# Designing an antibody Fv against a Novosphingobium excisionase family DNA-binding protein

Target sequence: MTYKGPDKIEPAYGDVRTTCARYGWGKTLTYELLRDQKIRAVKCGRKTLIEFASVEEYLTTLPTFGRGQAGS

Starting Fv (each chain numbered sequentially; H: marks heavy, L: light, and target residues have no prefix): VH: EVQLVESGGGLVQPGGSLRLSCAASGFTFSNYNIHWVRQAPGKGLEWVAGITIRIGYTYYADSVKGRFTISADTSKNTAYLQMNSLRAEDTAVYYCARRLGRSGLFLAYWGQGTLVTVSS VL: DIQMTQSPSSLSASVGDRVTITCRASQDIDDDLAWYQQKPGKAPKLLISWADDLQSGVPSRFSGSGSGTDFTLTISSLQPEDFATYYCQQLFDDIWTFGQGTKVEIK

All structures and outcomes here are computed predictions, and none has been confirmed by experiment.

## Round 1: H:Y57R

H:Y57, in CDR-H2, rests against L29 and L62. What happens with arginine here?

Result: The variant is a poorer predicted binder, and the starting design remains the template. The model cannot place it reliably, so lost hydrophobic contact is only a possible explanation.

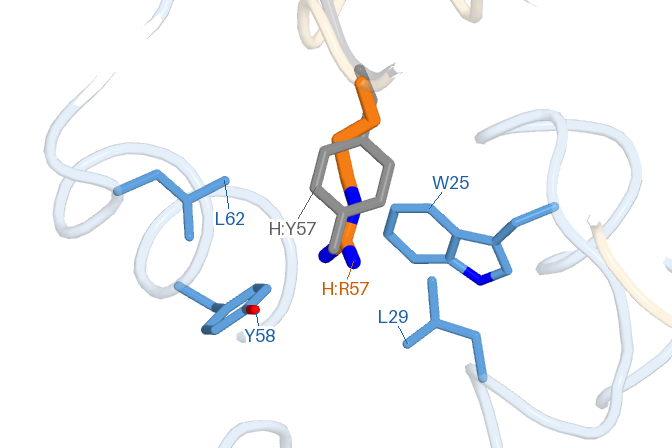
H:Y57R laid onto the earlier pose near W25, L29, Y58 and L62, with the old side chain gray, the new one orange and the target blue. Each close-up shows one of several predicted models, with close polar atoms joined by dashes; the text goes by what most predictions agree on, which may be fewer bonds.

## Round 2: H:T52I + H:Y57R + L:D32F

H:T52 hydrogen-bonds to the G24 backbone, H:Y57 touches L29 and L62, and L:D32 forms a salt bridge with K27. How do these changes fare together?

Result: They bring a predicted gain and become the template. In a shifted pose, H:I52 meets W25, L:F32 lies against C20 and K27, and H:R57 touches L29 while pairing with E32. L:W96 leaves W25. Since arginine alone did worse, it may need the new hydrophobic contacts, but no single change can be credited.

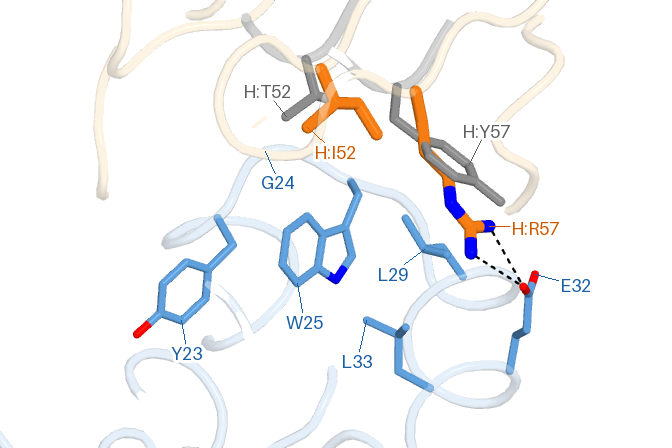
H:Y57R + H:T52I near G24, W25, L29 and E32, with the old binder laid onto the new pose.

## Round 3: H:G56A + H:L105K

H:G56 grazes F65, while H:L105 in CDR-H3 covers G24 and W25. What do alanine and lysine do?

Result: Predicted affinity is far lower, and the template stands. No reliable pose emerges. Burying a charge against W25 is a plausible cause, though the alanine may contribute.

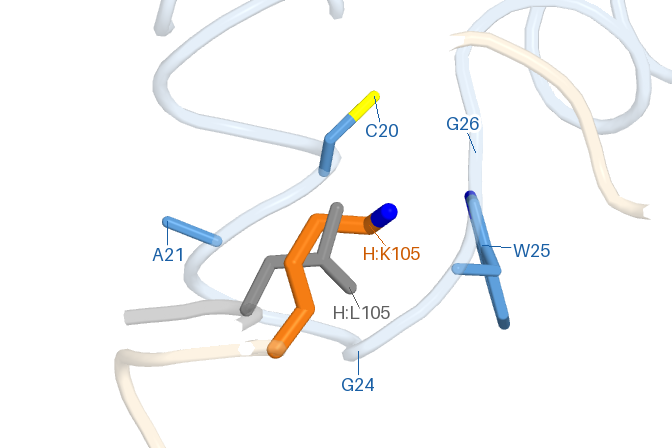
H:L105K beside C20, A21, G24, W25 and G26.

## Round 4: H:Y32D

H:Y32, in CDR-H1, makes no lasting contact with the target. Does aspartate matter here?

Result: This is a better predicted binder and the new template. H:D32 also makes no steady contact, but L:D93 gains a hydrogen bond to T28. The effect seems indirect, perhaps through attraction to the positively charged target.

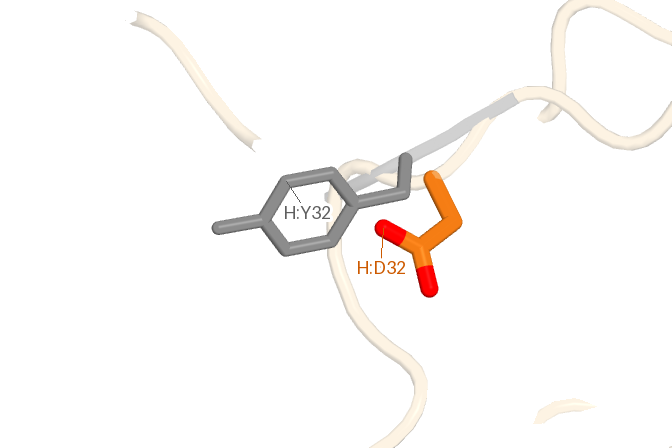
H:Y32D, with no target residue close enough to draw.

## Round 5: H:G101L + L:F32G + L:F92G

H:G101 brushes A21, L:F32 contacts C20 and K27, and L:F92 lies along K27, making backbone hydrogen bonds with K27 and T28. What follows from replacing all three?

Result: A large predicted loss leaves the template in place. The pose shifts, H:L101 and L:G32 hold no steady contact, and L:G92 only skims K27 and T28. The glycines probably remove packing around K27 and loosen the backbone that bonds to it.

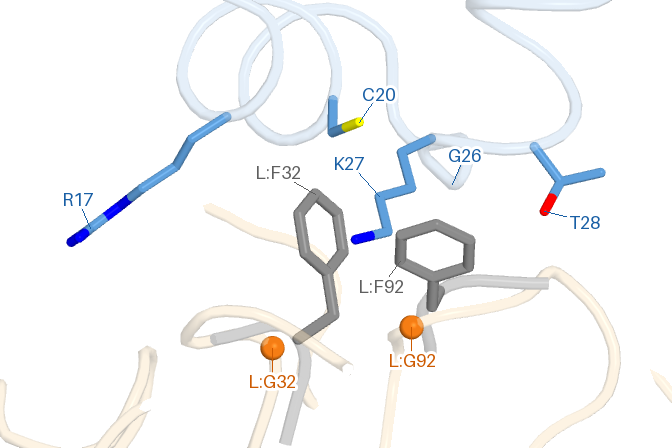
L:F92G + L:F32G near R17, C20, K27 and T28.

## Round 6: H:I53L + L:F92M

H:I53 has no stable target contact, while L:F92 holds K27 and T28. How do leucine and methionine compare?

Result: Predicted affinity is about the same, so the template is retained. H:L53 reaches F65, and L:M92 keeps the backbone pairing and K27 contact, while L:D93 loses its bond to T28. This suggests that L:92 does not need a ring.

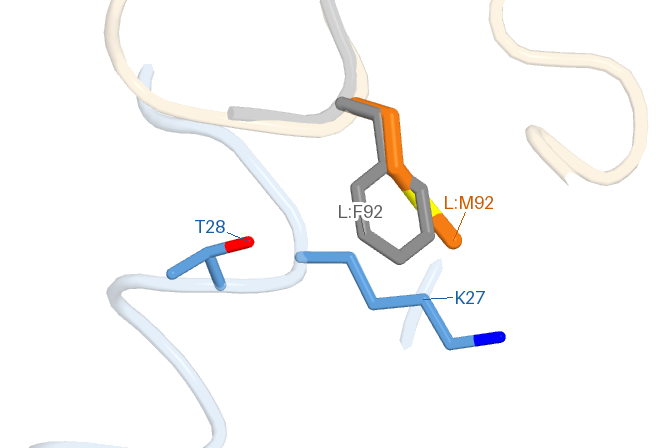
L:F92M beside K27 and T28.

## Round 7: H:N31D + H:L107A

Neither H:N31 in CDR-H1 nor H:L107 in CDR-H3 consistently touches the target. What comes of changing both?

Result: By the model, the variant is more likely to bind, and both changes carry forward. Neither new residue makes a steady contact, and L:D93 loses its bond to T28, so contacts do not explain the gain. Added negative charge may again contribute.

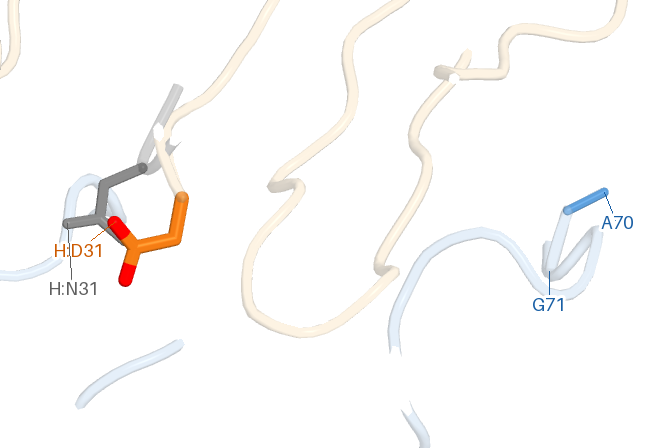
H:N31D with A70 and G71.

## Round 8: H:N33Y + H:R99S + L:F92D

H:N33 hydrogen-bonds to the backbone of G24, H:R99 to that of A21 and R22, and L:F92 to that of K27 and T28. How does this combination do?

Result: It is a far poorer predicted binder and is dropped. The pose moves, H:Y33 only grazes G24, H:S99 loses steady contact, and H:I52 and H:I55 leave W25. L:D92 gains a salt bridge to K27 but loses the T28 bond. The new charge pair probably cannot offset the lost backbone bonds and packing.

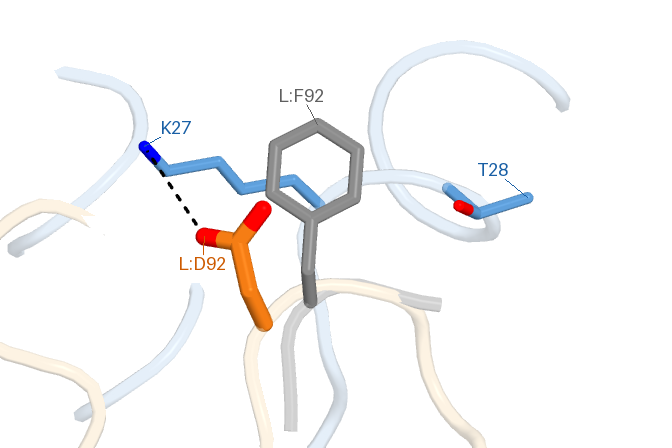
L:F92D beside K27 and T28.

## Round 9: L:L91Y

L:L91, in CDR-L3, makes only glancing contact with G26. What does tyrosine do here?

Result: Predicted affinity is lower, and the template stays. L:Y91 still only skims G26. Elsewhere, L:D31 gains packing with R17 and L:W50 with A21, but H:R99 loses its A21 bond and L:D30 its packing with K27. The larger ring may disturb neighboring loops.

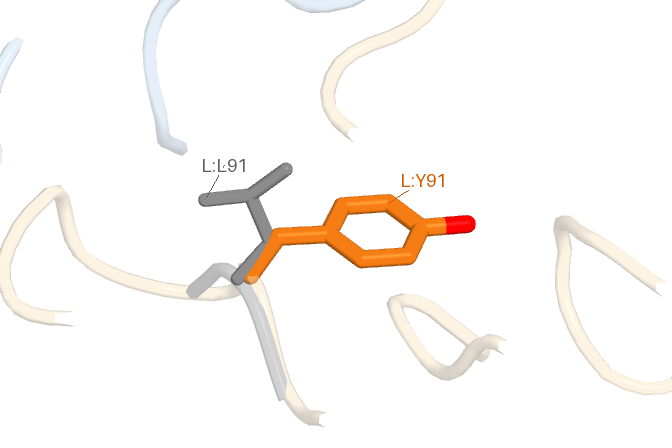
L:L91Y, with no target residue near enough to show.

## Round 10: L:F92I

L:F92 leans on K27 and pairs with the backbone of K27 and T28. How does isoleucine compare?

Result: The change gives a predicted gain and joins the template. L:I92 keeps the same contacts while L:D30 loses its packing with K27, so the contacts offer no clear reason. A beta-branched side chain may steady the backbone for hydrogen bonding.

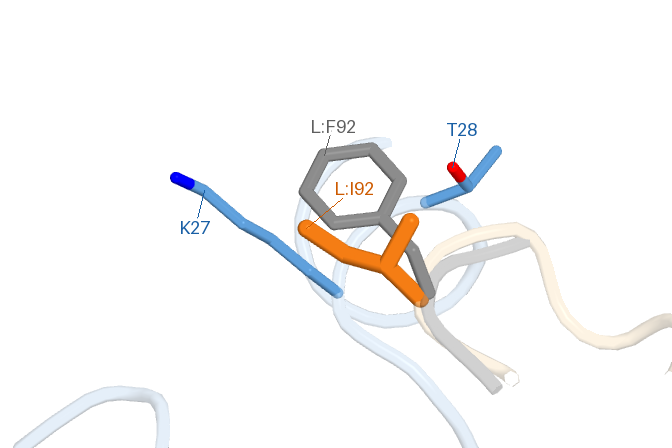
L:F92I beside K27 and T28.

## Round 11: L:D31K + L:W50F

L:D31 forms a salt bridge with R17, and L:W50 covers R17 and A21. What is the effect of lysine and phenylalanine?

Result: The model finds binding far less likely, and neither change is kept. L:K31 puts a positive charge near R17, and L:F50 touches R17 alone. The pose shifts, H:R99 loses its backbone bonds and H:I55 leaves W25. Repulsion is a likely cause, possibly compounded by the smaller ring.

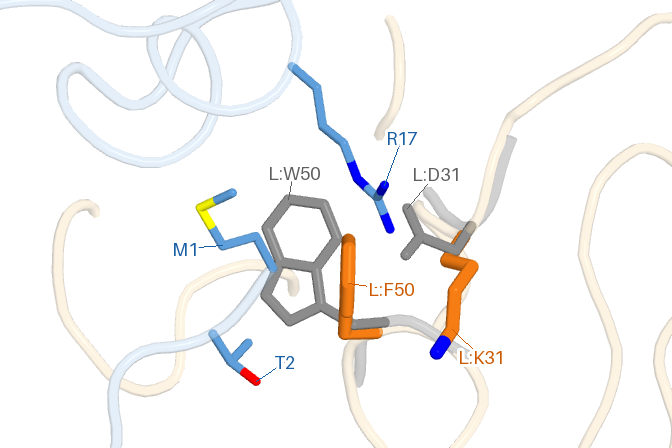
L:W50F + L:D31K near M1, T2 and R17, with the old binder laid onto the new pose.

## Round 12: L:D94H

L:D94 sits against G26 and L29 and hydrogen-bonds to the backbone of both. What happens with histidine?

Result: The predicted loss is large, so aspartate stays. L:H94 makes no lasting contact. The small carboxylate probably suits the exposed backbone NH groups at the start of the target helix, a role histidine fills poorly.

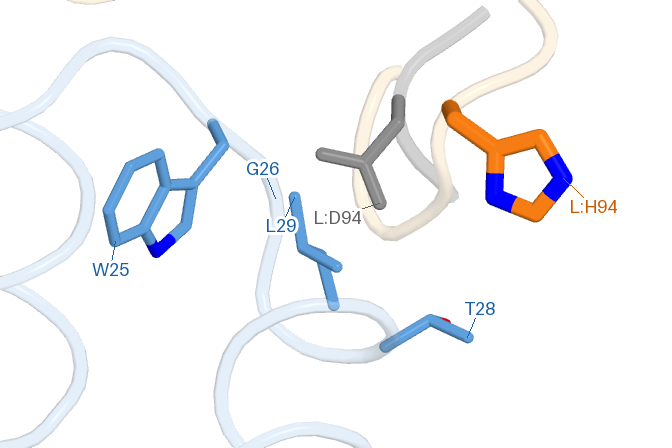
L:D94H near W25, G26, T28 and L29.

## Round 13: H:R57Y + L:D53E + L:D93S

H:R57 forms a salt bridge with E32, L:D53 forms one with R17, and L:D93 brushes T28. Where do these changes lead?

Result: The variant is a poorer predicted binder and is set aside. H:Y57 trades E32 for contact with L29, while L:E53 and L:S93 behave like their predecessors. The pose shifts, H:L105 leaves C20 and L:D94 loses its L29 bond. The E32 pairing may matter in this template, although this round does not isolate it.

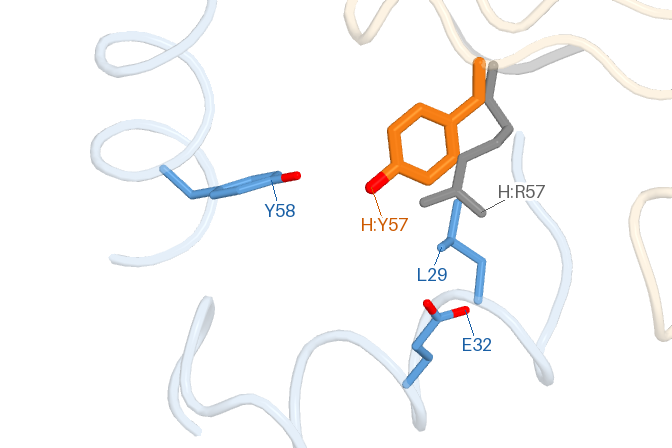
H:R57Y near L29, E32 and Y58.

## Round 14: H:N33T + H:R99Y

H:N33 bonds to the G24 backbone, while H:R99 touches G24 and bonds to the backbone of A21 and R22. How do threonine and tyrosine fare?

Result: Predicted affinity is lower, leaving the template unchanged. H:T33 preserves the G24 bond, but H:Y99 has no steady contact. The likelier cause is losing arginine, which suits the exposed carbonyls at a helix end.

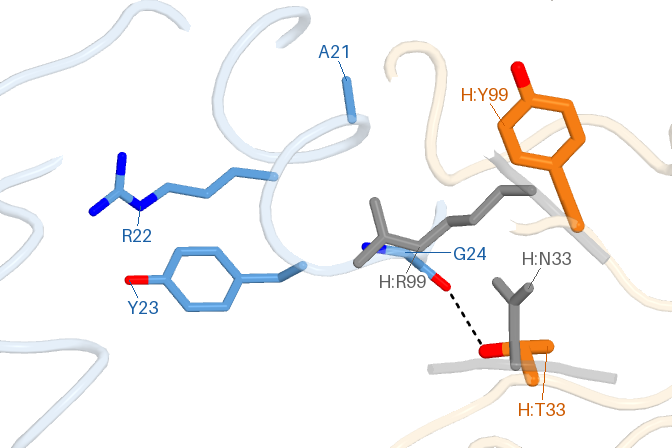
H:R99Y + H:N33T near A21, R22, Y23 and G24.

## Round 15: H:I55K

H:I55, in CDR-H2, nestles against W25 and L62. What does lysine do in its place?

Result: It causes a large predicted loss and is discarded. H:K55 leaves both residues, instead touching and hydrogen-bonding to Y58. This hydrophobic patch probably accommodates a charge poorly.

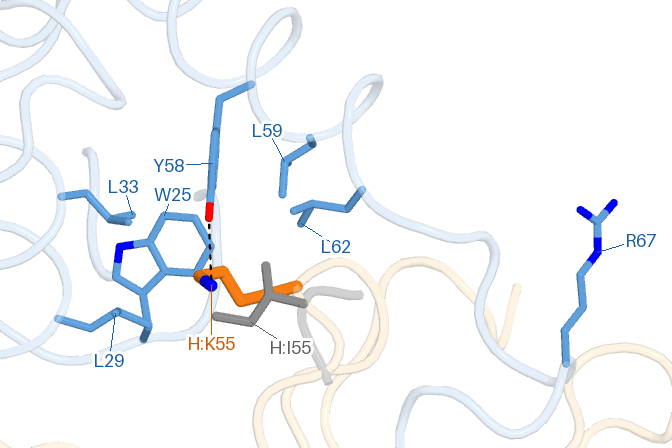
H:I55K among W25, L29, L33, Y58 and L62.

## Round 16: H:I55F

The template's H:I55 still contacts W25 and L62. How does phenylalanine compare?

Result: By the model, binding is less likely, so isoleucine stays. H:F55 keeps both contacts and adds L29, L33 and Y58, so lost contact is no explanation. The ring may crowd the site, while its nonpolar character would account for a smaller loss than with lysine.

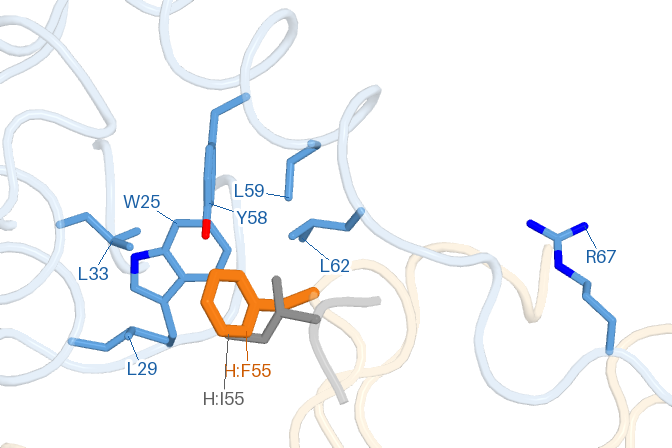
H:I55F among W25, L29, L33, Y58 and L62.

## What the predictions favor

The best design is the template from round 10, a far better predicted binder than the start, with a confidently modelled interface. It carries H:N31D + H:Y32D + H:T52I + H:Y57R + H:L107A + L:D32F + L:F92I.

Final sequence: VH: EVQLVESGGGLVQPGGSLRLSCAASGFTFSDDNIHWVRQAPGKGLEWVAGIIIRIGRTYYADSVKGRFTISADTSKNTAYLQMNSLRAEDTAVYYCARRLGRSGLFAAYWGQGTLVTVSS VL: DIQMTQSPSSLSASVGDRVTITCRASQDIDDFLAWYQQKPGKAPKLLISWADDLQSGVPSRFSGSGSGTDFTLTISSLQPEDFATYYCQQLIDDIWTFGQGTKVEIK

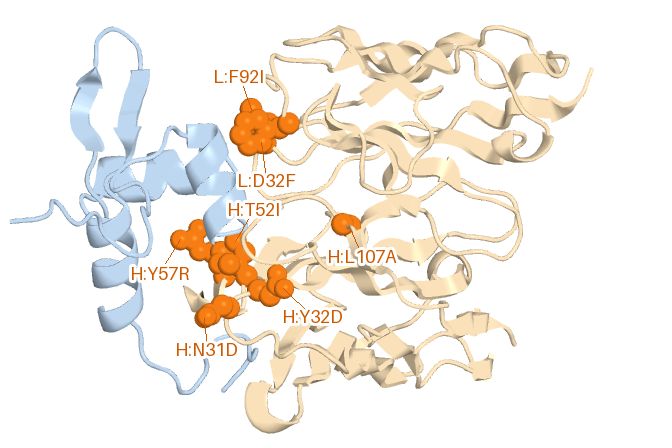
The final complex, with the target pale blue, the binder pale orange and side chains that differ from the start as orange spheres.

The predictions favor medium-sized aliphatic side chains around W25, supplied by H:I52, H:I55 and H:L105. Around K27 they favor hydrophobic cover from L:F32 and L:I92, with isoleucine preferred to phenylalanine at L:92.

They also favor polar side chains that grip the target's backbone: H:N33 at G24, H:R99 at A21 and R22, and especially L:D94 at G26 and L29. Complementary charges complete the interface, with L:D31 and L:D53 facing R17, L:D30 facing K27, H:R57 facing E32 and H:R102 facing E56. Acidic residues in CDR-H1 may help from a distance.

Single changes argue against lysine or phenylalanine at H:55, tyrosine at L:91 and histidine at L:94, and against introducing H:R57 alone. Combined changes suggest, less firmly, avoiding positive charge at H:105 or L:31, glycine at L:32 or L:92, and the loss of H:R99.